# A Minibinder on a Reductase Domain: Side Chains at a Mixed Surface

The target is the N-terminal domain-containing protein of a 2-dehydropantoate 2-reductase from Micrococcaceae. Enzymes of this family use NADPH to reduce ketopantoate on the route to pantothenate, vitamin B5.

Target sequence: MRILIAGAGATGGYFGARLIQAGRNVTFLVRPRLAEQLRDGLRLNGPGGKETVPVATVTTKDLKGTYDLVVVAVKAGALPTVIDQIAPALGEETMILPFLNGMAHLTALTNRFRAAQVLGGS

The binder is a 66-residue minibinder, and its starting version serves as the first parent sequence.

Starting binder sequence: MIRIPAAFPEKRKGKTYRTLLSLGEDVKKMDPDIKRVEVKEKKDENGDPYLILYILNEEEEKEYDS

Modelled complex:
């Protein structure tokens, strides 16, 4: 299963890093500056203190192929841009997991991708 | 809180449910502070179903059960 996580903030970074530690195939979709900063790994706070987890990143320019799961872990202000950025990563069976603080993220993702994916033959 | 829109057609709901639960259990396995993982179905304001993956520490678990 190929997992793409759009955003590497506190929640998306945590979720992705724990999945990597569990042996999942995770790639973070991030801007080039954050990809540079993540070369040394992603730092998170764990039960035994701080941890650094090696992570794979991709930028929008280098995004290729579809993913089985796409996690949307960006703030509301970035959501319209990220919706367009992740569209090439979506296949017919792709599952979208939004990290939301409110219904606006769910509604925006559902409207954008329900229409396209429902028509595509689920 | 993590939410995934329910897919159409309905036949994909079971696969989505199992996948979400498996991912949540992977997180719990790697983080002893996580006490509970659960997937719930809810409806949005238009009546359309969606799934929520909950990954809860001890404090959040107490609030969830209340």
């Amino acid at each position: 299963m190929r997992i793409l996580i759009a955003g590497a903030g506190a929640t998306g970074g945590y979720f992705g890093a724990r999945l990597i530690q569990a042996g999942r195939n995770v790639t973070f979709l991030v801007r080039p500056r954050l990809a540079e900063q993540l070369r040394d790994g992603l730092r998170l706070n764990g039960p035994g203190g701080k941890e650094t987890v090696p992570v794979a990143t991709v930028t929008t320019k280098d995004l290729k192929g579809t993913y089985d799961l796409v996690v949307v872990a960006v703030k509301a202000g970035a959501l319209p841009t990220v919706i367009d950025q992740i569209a090439p990563a979506l296949g017919e069976e792709t599952m979208i997991l939004p990290f939301l603080n409110g219904m606006a993220h769910l509604t925006a993702l559902t409207n954008r991708f329900r229409a396209a994916q429902v028509l595509g033959g689920s | 809180m993590i939410r995934i829109p329910a897919a159409f057609p309905e036949k994909r709901k079971g696969k989505t449910y199992r996948t979400l639960l498996s991912l949540g259990e992977d997180v719990k396995k790697m983080d002893p502070d996580i006490k509970r993982v659960e997937v719930k179905e809810k409806k949005d304001e238009n009546g359309d179903p969606y799934l929520i993956l909950y990954i809860l520490n001890e404090e959040e678990e107490k609030e969830y059960d209340s």

The surface it covers is mixed. A greasy ridge runs through target residues Met95, Leu97, Pro98, Phe99 and Leu100. Beside it lies a helix offering Tyr14, Phe15, Arg18, Leu19 and Ala22, and a second helical patch presents Leu106, Thr110 and Arg114. Charge is concentrated at target Arg18, Arg24, Glu93 and Arg114.

The binder meets this surface with three elements. Its first strand (Ile2 to Pro5) lies along the ridge. Its helix places Leu20, Leu23 and Val27 on nonpolar target residues, while Asp26 pairs with target Arg24. Its third strand brings Tyr50 to target Leu106 and Asp48 to target Arg114. Between these elements, the binder's Arg12 pairs with target Glu93, and Asp31 with target Arg18.

Structures and binding outcomes alike are computed estimates drawn from predicted interfaces; nothing here has been measured. Each mutant below is compared with the parent sequence current at that point.

## 1. Arginine 3 to glutamine

Honestly, the arginine 3 to glutamine mutant looks like a wash in the predictions, and the parent sequence stays as it is. Residue 3 sits on the binder's first strand, where arginine lies against target Leu100. Glutamine, shorter and uncharged, makes no lasting contact there. The binder's Asp33 also loses its place against target Pro47. Since leucine offers no partner for a positive charge, the arginine was probably contributing little.

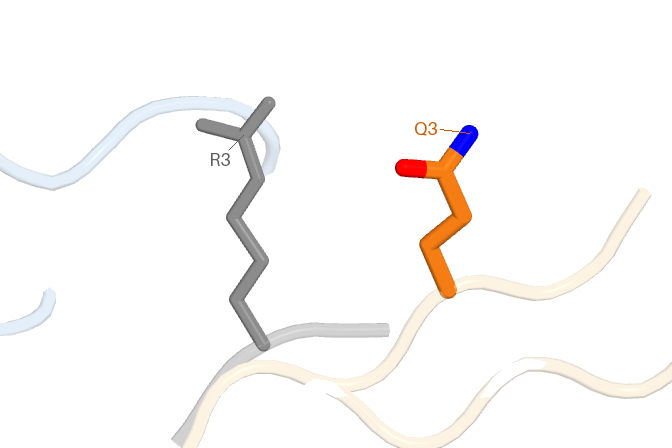
Close-up of arginine 3 to glutamine, with the old side chain in gray and the new one in orange; the target is colored blue, but none of its residues is close enough to be drawn. In every panel, a dashed line is a polar contact in that particular model; some don't hold up in repeat predictions, and the text doesn't count them.

## 2. Arginine 3 to glutamine with alanine 7 to tyrosine

The modeled complex suggests that arginine 3 to glutamine plus alanine 7 to tyrosine, versus the parent sequence, does not change binding to the target. Neither change is carried forward. Glutamine 3 only grazes target Leu100. Residue 7 lies in the loop after the first strand; its alanine touches nothing on the target, whereas tyrosine reaches target Leu106. On the helix, the binder's Leu23 gains target Leu69. An aromatic ring can cover a leucine well, but here the added contact brings no predicted gain.

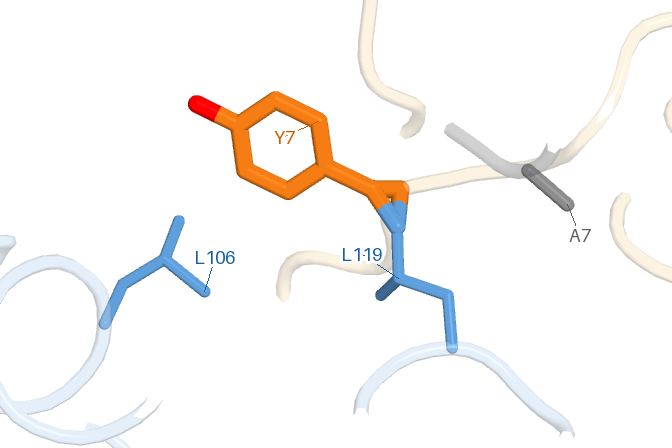
Close-up of alanine 7 to tyrosine, with target Leu106 and Leu119 drawn.

## 3. Tyrosine 54 to arginine

Following tyrosine 54 to arginine, this binder is predicted to bind the target more weakly, so the parent sequence is kept. Residue 54 is on the third strand and has no steady contact with the target, either as tyrosine or as arginine. The whole predicted pose shifts, however. The contacts do not explain the loss; they show only that a position away from the target's side chains can still matter to the modeled complex.

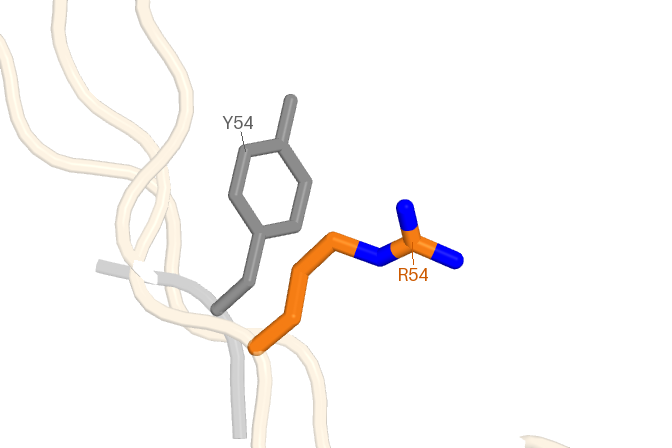
Close-up of tyrosine 54 to arginine, with no target residue close enough to be drawn.

## 4. Alanine 7 to tyrosine with lysine 15 to glutamate

Applied to this binder, alanine 7 to tyrosine together with lysine 15 to glutamate is predicted to be neutral for binding the target. The parent sequence remains unchanged. Tyrosine 7 now rests on target Thr110, rather than the Leu106 it met in the earlier mutant. Residue 15, at the start of the helix, has no steady target contact before or after its change. Nearby, the side chain of the binder's Arg12 gains a hydrogen bond to the backbone of target Glu93 and lies closer along that residue. The shifting partner of tyrosine 7 suggests that its place is not yet well defined.

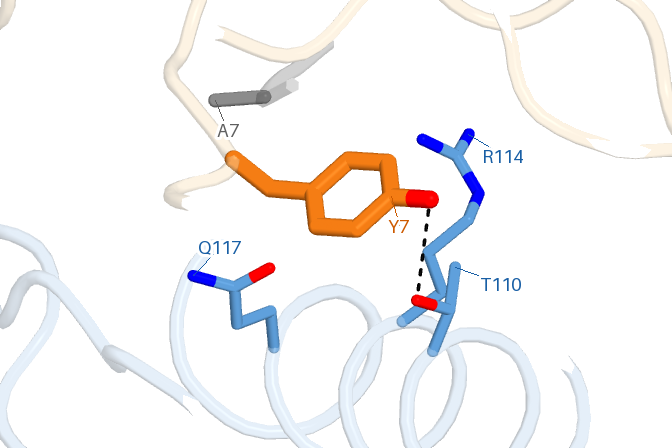
Close-up of alanine 7 to tyrosine, with target Thr110, Arg114 and Gln117 drawn.

## 5. Isoleucine 4 to leucine with aspartate 33 to glutamate

The double mutant isoleucine 4 to leucine, aspartate 33 to glutamate is annotated as affinity-preserving by prediction, and neither change enters the parent sequence. Residue 4 is on the first strand. Its isoleucine touches target Leu97; leucine spreads across target Phe15, Leu97 and Phe99. In the loop after the helix, aspartate 33 rests against target Pro47, and glutamate loses that contact. The two effects may offset each other, but the pair does not separate them.

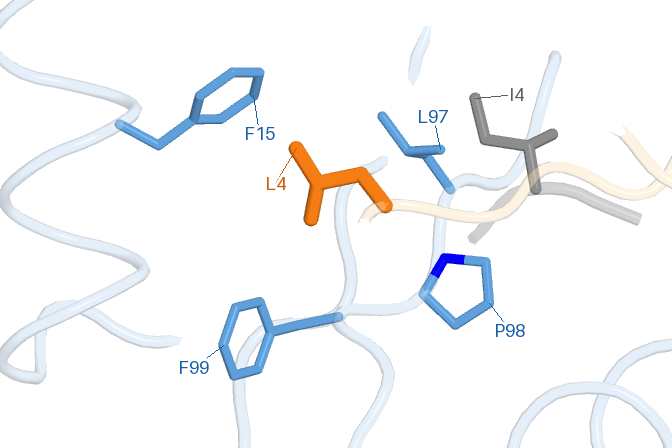
Close-up of isoleucine 4 to leucine, with target Phe15, Leu97, Pro98 and Phe99 drawn.

## 6. Isoleucine 2 to leucine with aspartate 33 to lysine

Honestly, the isoleucine 2 to leucine, aspartate 33 to lysine mutant also looks like a wash by prediction, leaving the parent sequence in place. At the start of the first strand, isoleucine 2 covers target Phe99, while leucine turns up against target Tyr14 in a shifted pose. Lysine 33, like glutamate before it, has no steady contact with target Pro47. Isoleucine and leucine are equally greasy and similar in size, so exchanging one aromatic neighbor for another plausibly costs little.

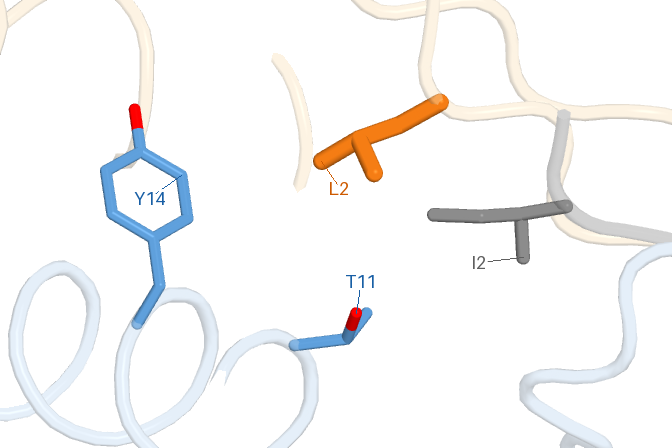
Close-up of isoleucine 2 to leucine, with target Thr11 and Tyr14 drawn.

## 7. Lysine 15 to histidine with aspartate 31 to glutamine

The modeled complex suggests that lysine 15 to histidine plus aspartate 31 to glutamine, versus the parent sequence, loosens binding to the target. The parent sequence is retained. Histidine 15 merely brushes target Met95. The larger rearrangement is at residue 31, just after the helix: aspartate forms a salt bridge with target Arg18 and a hydrogen bond to target Tyr14, whereas glutamine only lies against Tyr14. The binder's Val27 also leaves Tyr14, and its Pro32 leaves target Pro47. Losing the negative charge opposite Arg18 is a likely contributor, though the two changes were made together.

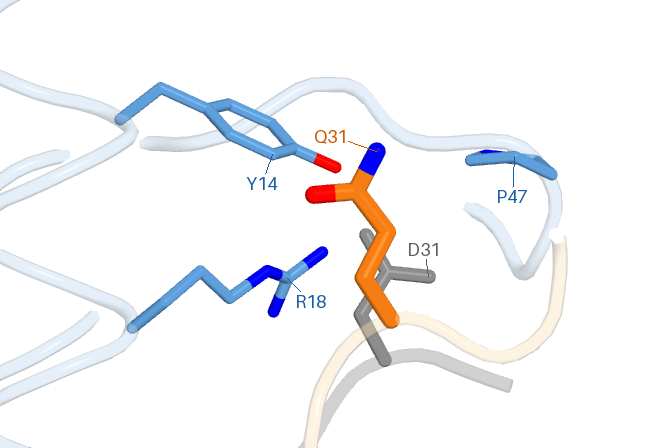
Close-up of aspartate 31 to glutamine, with target Tyr14, Arg18 and Pro47 drawn.

## 8. Lysine 15 to aspartate

Following lysine 15 to aspartate, this binder is predicted to bind the target as strongly as before, and the parent sequence stands. The positive side chain at the start of the helix becomes a short negative one, which makes only slight contact with target Met95. The pose shifts. The side chain of the binder's Arg12 gains a hydrogen bond to the backbone of target Glu93, while Asp33 leaves target Pro47. Aspartate is probably too short to cover Met95 well.

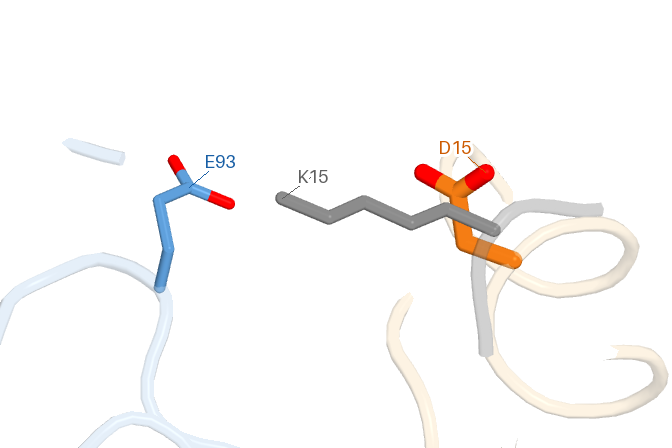
Close-up of lysine 15 to aspartate, with target Glu93 drawn.

## 9. Threonine 16 to valine with aspartate 48 to glutamate

Applied to this binder, threonine 16 to valine together with aspartate 48 to glutamate is predicted to be neutral for binding the target; neither is adopted. On the helix, threonine 16 lies against target Met95, while valine meets target Leu119. On the third strand, aspartate 48 forms a salt bridge with target Arg114, but glutamate, equally charged and one carbon longer, has no steady contact. The binder's Arg12 again gains a side-chain hydrogen bond to the backbone of target Glu93. The match in charge at residue 48 evidently does not guarantee a salt bridge in the model.

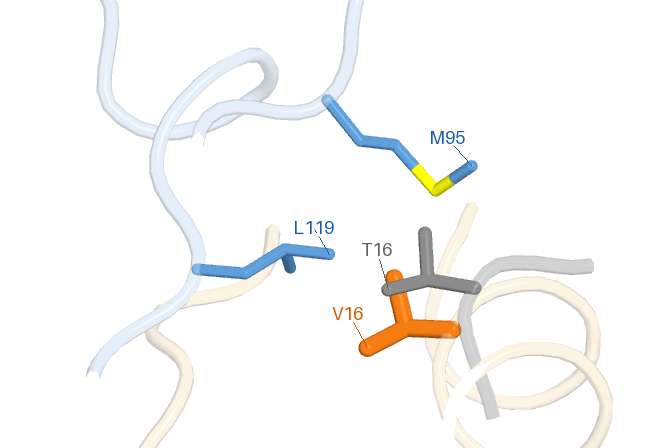
Close-up of threonine 16 to valine, with target Met95 and Leu119 drawn.

## 10. Arginine 3 to glutamine with proline 5 to isoleucine

The double mutant arginine 3 to glutamine, proline 5 to isoleucine is annotated as affinity-enhancing by prediction, and both changes pass into the parent sequence. Glutamine 3 makes only light contact with target Phe99 and Leu100. At the end of the first strand, proline 5 had rested on target Pro98. Isoleucine instead forms a backbone-to-backbone hydrogen bond with Pro98 and covers target Leu100 and Leu106. The binder's Tyr50 also gains target Met103.

Proline's ring limits backbone hydrogen bonding, so isoleucine's freer backbone may help. The glutamine change alone was predicted neutral, which points toward residue 5 or the combination, but isoleucine 5 has not been tested by itself.

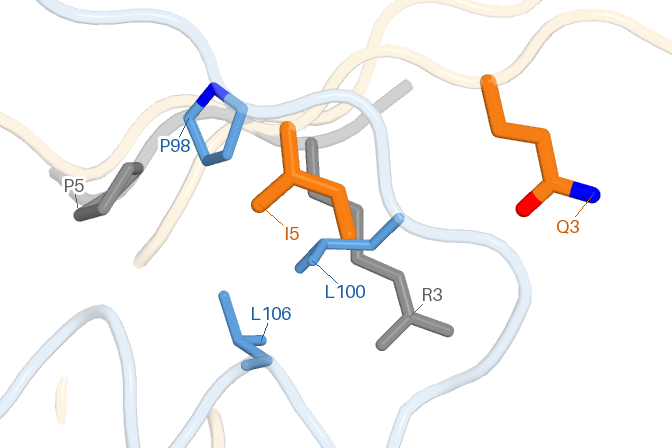
Close-up of arginine 3 to glutamine and proline 5 to isoleucine, with target Pro98, Leu100 and Leu106 drawn.

## 11. Aspartate 48 to tyrosine

Honestly, the aspartate 48 to tyrosine mutant looks like a wash by prediction, and the parent sequence keeps its aspartate. In this parent, aspartate 48 on the third strand only skims target Arg114. Tyrosine lies against that arginine more fully, and the binder's Ile5 regains contact with target Pro98. An aromatic ring can sit favorably beside an arginine, which may be why removing the negative charge carries no predicted penalty here.

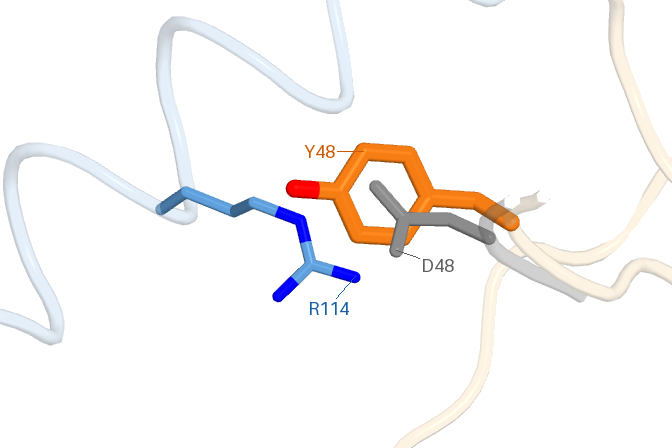
Close-up of aspartate 48 to tyrosine, with target Arg114 drawn.

## 12. Isoleucine 4 to leucine

The modeled complex suggests that isoleucine 4 to leucine, versus the parent sequence, tightens binding to the target. Leucine 4 joins the parent sequence. Isoleucine already touches target Phe15, Leu97 and Phe99; leucine keeps all three and adds Pro98. On the helix, the binder's Thr19 gains target Leu69, while Tyr50 gives up Met103. Leucine's different branching may suit this nonpolar pocket better. The same change was predicted neutral in the starting binder, where it came with glutamate 33, so its value may depend on its surroundings.

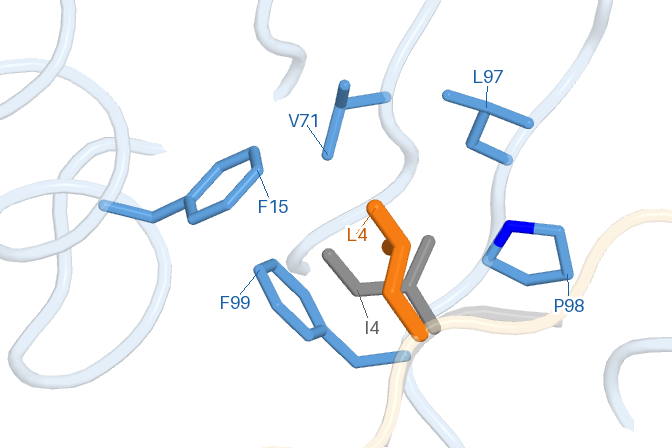
Close-up of isoleucine 4 to leucine, with target Phe15, Val71, Leu97, Pro98 and Phe99 drawn.

## 13. Alanine 7 to tyrosine with lysine 15 to glutamate

Following alanine 7 to tyrosine and lysine 15 to glutamate, this binder is predicted to bind the target more strongly, and both changes are carried forward. Tyrosine 7, in the loop where alanine touched nothing, now covers target Leu119. Glutamate 15 lies along target Met95. The side chain of the binder's Arg12 gains a hydrogen bond to the backbone of target Glu93, and Asp48 recovers its salt bridge with target Arg114.

The aromatic cover over Leu119 is a plausible source of benefit, but the pair cannot be divided. In the starting binder these same changes were predicted neutral, so the altered first strand may matter to their effect.

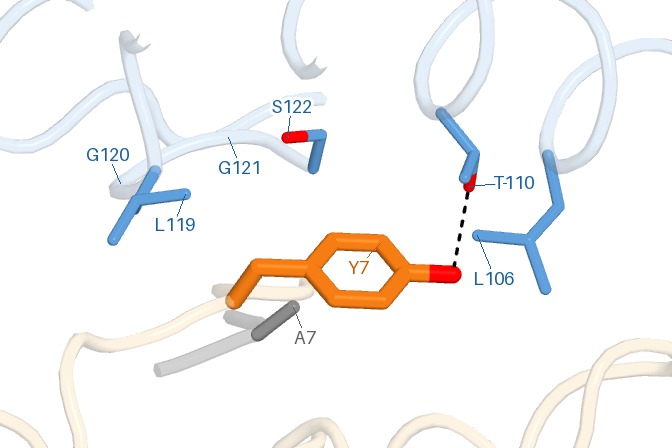
Close-up of alanine 7 to tyrosine, with target Leu106, Thr110, Leu119, Gly120, Gly121 and Ser122 drawn.

## 14. Isoleucine 5 to leucine with tyrosine 50 to tryptophan

Applied to this binder, isoleucine 5 to leucine together with tyrosine 50 to tryptophan is predicted to be detrimental to binding the target, and the parent sequence is kept. Leucine 5 preserves the backbone hydrogen bond with target Pro98 and adds contact with Leu106. On the third strand, tyrosine 50 had covered Leu106; the bulkier tryptophan moves to target Thr110. The binder's Asp44 gains a hydrogen bond to Thr110, but Leu4 leaves Pro98 and Glu15 leaves Met95. Tryptophan's size may disturb the neighboring fit, although either change could be responsible.

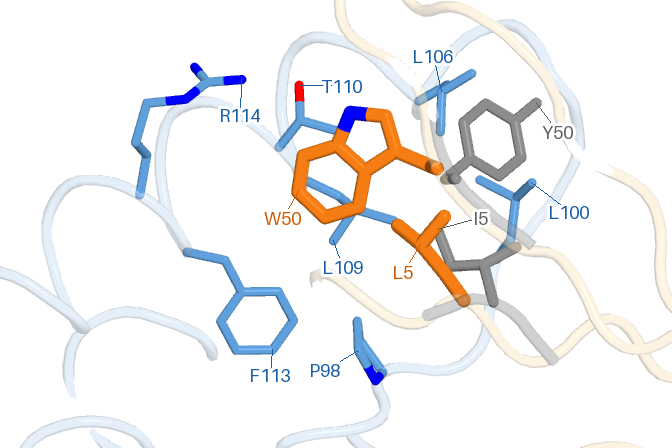
Close-up of isoleucine 5 to leucine and tyrosine 50 to tryptophan, with target Pro98, Leu100, Leu106, Leu109, Thr110, Phe113 and Arg114 drawn.

## 15. Phenylalanine 8 to leucine

The phenylalanine 8 to leucine variant is annotated as affinity-lowering by prediction, so phenylalanine stays in the parent sequence. Residue 8 is in the loop between the first strand and the helix. Phenylalanine has no steady contact with the target, while leucine gains one with target Met95. The added nonpolar contact would not by itself suggest a loss, and the interface offers no clear explanation.

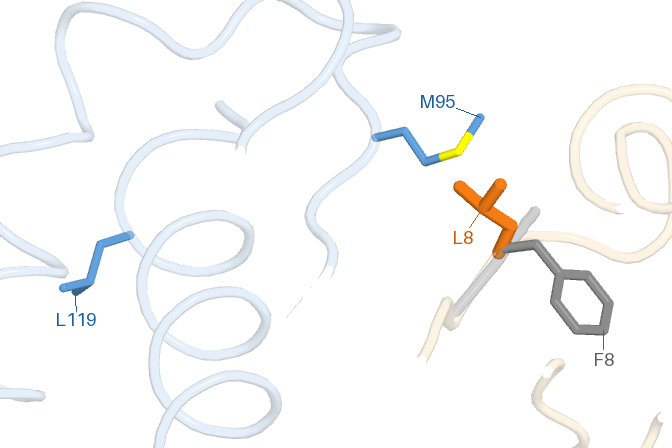
Close-up of phenylalanine 8 to leucine, with target Met95 and Leu119 drawn.

## 16. Aspartate 31 to tyrosine with aspartate 44 to valine

Honestly, the aspartate 31 to tyrosine, aspartate 44 to valine mutant looks like a large step backward in the predictions, and the parent sequence is retained. Aspartate 31 holds target Arg18 through a salt bridge and target Tyr14 through a hydrogen bond. Tyrosine keeps only packing against Tyr14. Aspartate 44, on the second strand, barely meets target Thr110, and valine does not meet it at all. Elsewhere, the binder's Leu4 leaves Pro98, Leu23 leaves Phe15, and Val27 trades Tyr14 for Leu19.

The missing negative charge opposite Arg18 is the likeliest contributor, as with glutamine 31, but both mutants carried a second change.

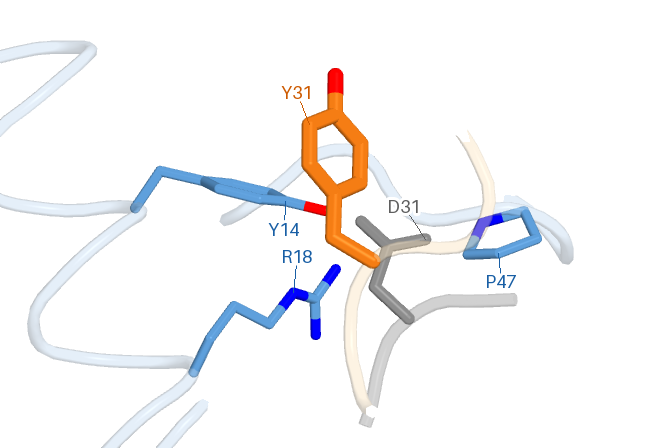
Close-up of aspartate 31 to tyrosine, with target Tyr14, Arg18 and Pro47 drawn.

## 17. Tyrosine 7 to arginine with proline 9 to isoleucine

The modeled complex suggests that tyrosine 7 to arginine plus proline 9 to isoleucine, versus the parent sequence, loosens binding to the target. Neither change is kept. Arginine 7 still reaches target Leu119 and adds Leu106, and isoleucine 9, in the same loop, also meets Leu119. Yet the binder's Glu45 loses its hydrogen bond to target Thr107, Asp48 loses its salt bridge with target Arg114, and Leu4 leaves Pro98. A charged side chain may suit these leucines less well than tyrosine's ring, though the proline change may also contribute.

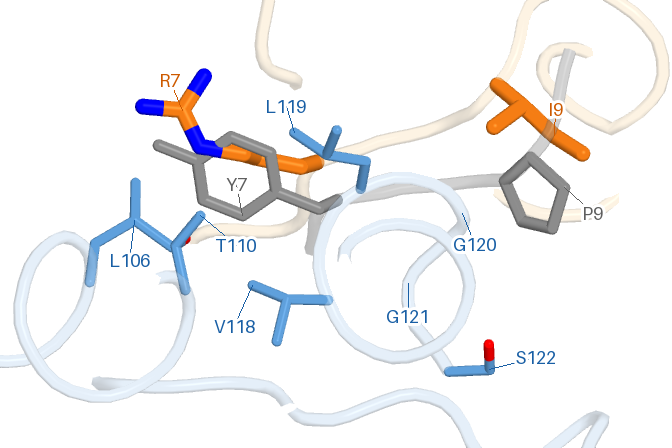
Close-up of tyrosine 7 to arginine and proline 9 to isoleucine, with target Leu106, Thr110, Val118, Leu119, Gly120, Gly121 and Ser122 drawn.

## 18. Threonine 19 to valine

Following threonine 19 to valine, this binder is predicted to bind the target as strongly as before; threonine remains in the parent sequence. On the helix, both side chains lie against target Leu69 and Met95. They are nearly the same size, and threonine's hydroxyl makes no hydrogen bond to the target here, so its replacement by a methyl group plausibly changes little.

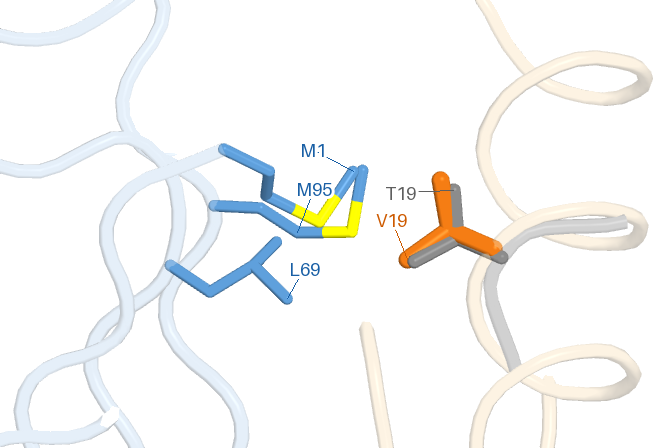
Close-up of threonine 19 to valine, with target Met1, Leu69 and Met95 drawn.

## 19. Glutamine 3 to asparagine with arginine 12 to tyrosine

Applied to this binder, glutamine 3 to asparagine together with arginine 12 to tyrosine is predicted to be strongly detrimental to binding the target, and the parent sequence stands. Asparagine 3 keeps the backbone-to-backbone hydrogen bond with target Leu100, but its shorter side chain no longer packs there. In the loop before the helix, arginine 12 forms a salt bridge with target Glu93 and a side-chain hydrogen bond to that residue's backbone. Tyrosine merely grazes Glu93 and Gly121. The binder's Leu4, Glu15 and Thr19 also lose contacts.

Loss of the positive charge opposite Glu93 is a reasonable suspect, but the changes are not separated.

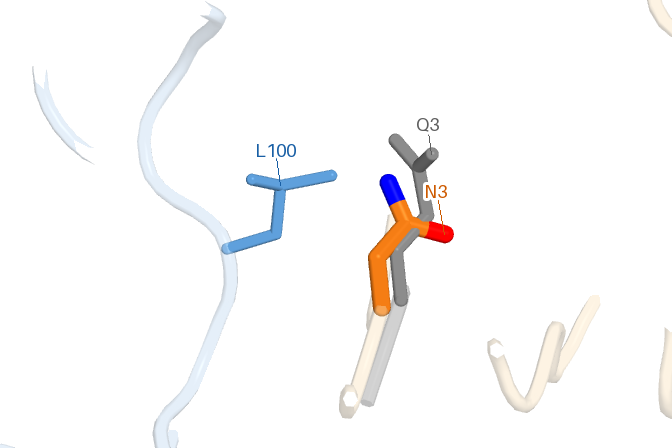
Close-up of glutamine 3 to asparagine, with target Leu100 drawn.

## The resulting binder

The overall best is the mutant that introduced tyrosine 7 and glutamate 15. Compared with the starting binder, it carries glutamine 3, leucine 4, isoleucine 5, tyrosine 7 and glutamate 15, and it is predicted to bind far better.

Final binder sequence: MIQLIAYFPEKRKGETYRTLLSLGEDVKKMDPDIKRVEVKEKKDENGDPYLILYILNEEEEKEYDS

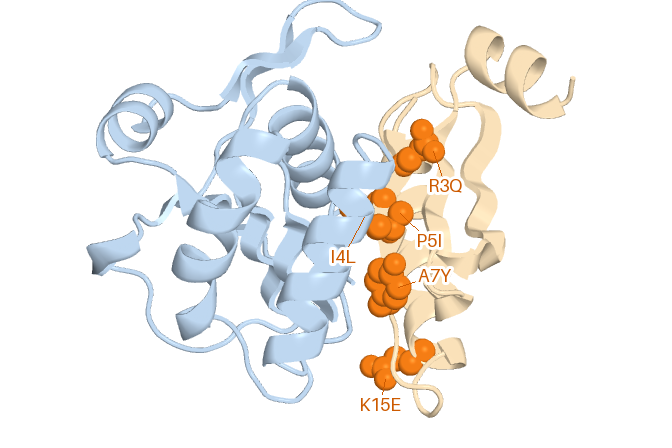
The whole final complex, with the target in pale blue, the binder in pale orange, and the side chains that differ from the starting binder as orange spheres.

## What this target wants from a binder

The predictions favor a nonpolar first strand along the target's ridge. Leucine at position 4 suits Phe15, Leu97, Pro98 and Phe99, though its benefit appears only in the improved parent. Isoleucine at position 5 combines side-chain packing with a backbone hydrogen bond to Pro98. It is favored over proline in a paired change, while leucine there remains unresolved. Position 3 accepts glutamine in place of arginine.

Charge should be placed opposite its complement. The predictions favor keeping aspartate 31 facing target Arg18 and arginine 12 facing target Glu93. Uncharged replacements accompany predicted losses at both positions, always alongside another change. Aspartate 48 can pair with target Arg114, but this contact seems less critical: glutamate, in a pair, and tyrosine are both predicted neutral.

In the loop, tyrosine 7 is favored once the first strand is improved, and arginine is a doubtful substitute. Glutamate 15 shares in that gain without separate proof. On the helix, position 19 needs a compact side chain and accepts threonine or valine. Leu20, Leu23 and Val27 supply nonpolar contacts, and Asp26 faces target Arg24, but none of these four has been varied.

Some cautions concern residues with little or no target contact. The predictions favor keeping tyrosine 54 and phenylalanine 8, for reasons the interface does not reveal. Tryptophan at position 50 is best treated with suspicion, since it was tried only alongside leucine 5. Position 33 appears tolerant, as its contact with target Pro47 comes and goes without a clear predicted cost. More broadly, an added contact is not a reliable sign of better binding, and the same change can fare differently once its neighbors have changed.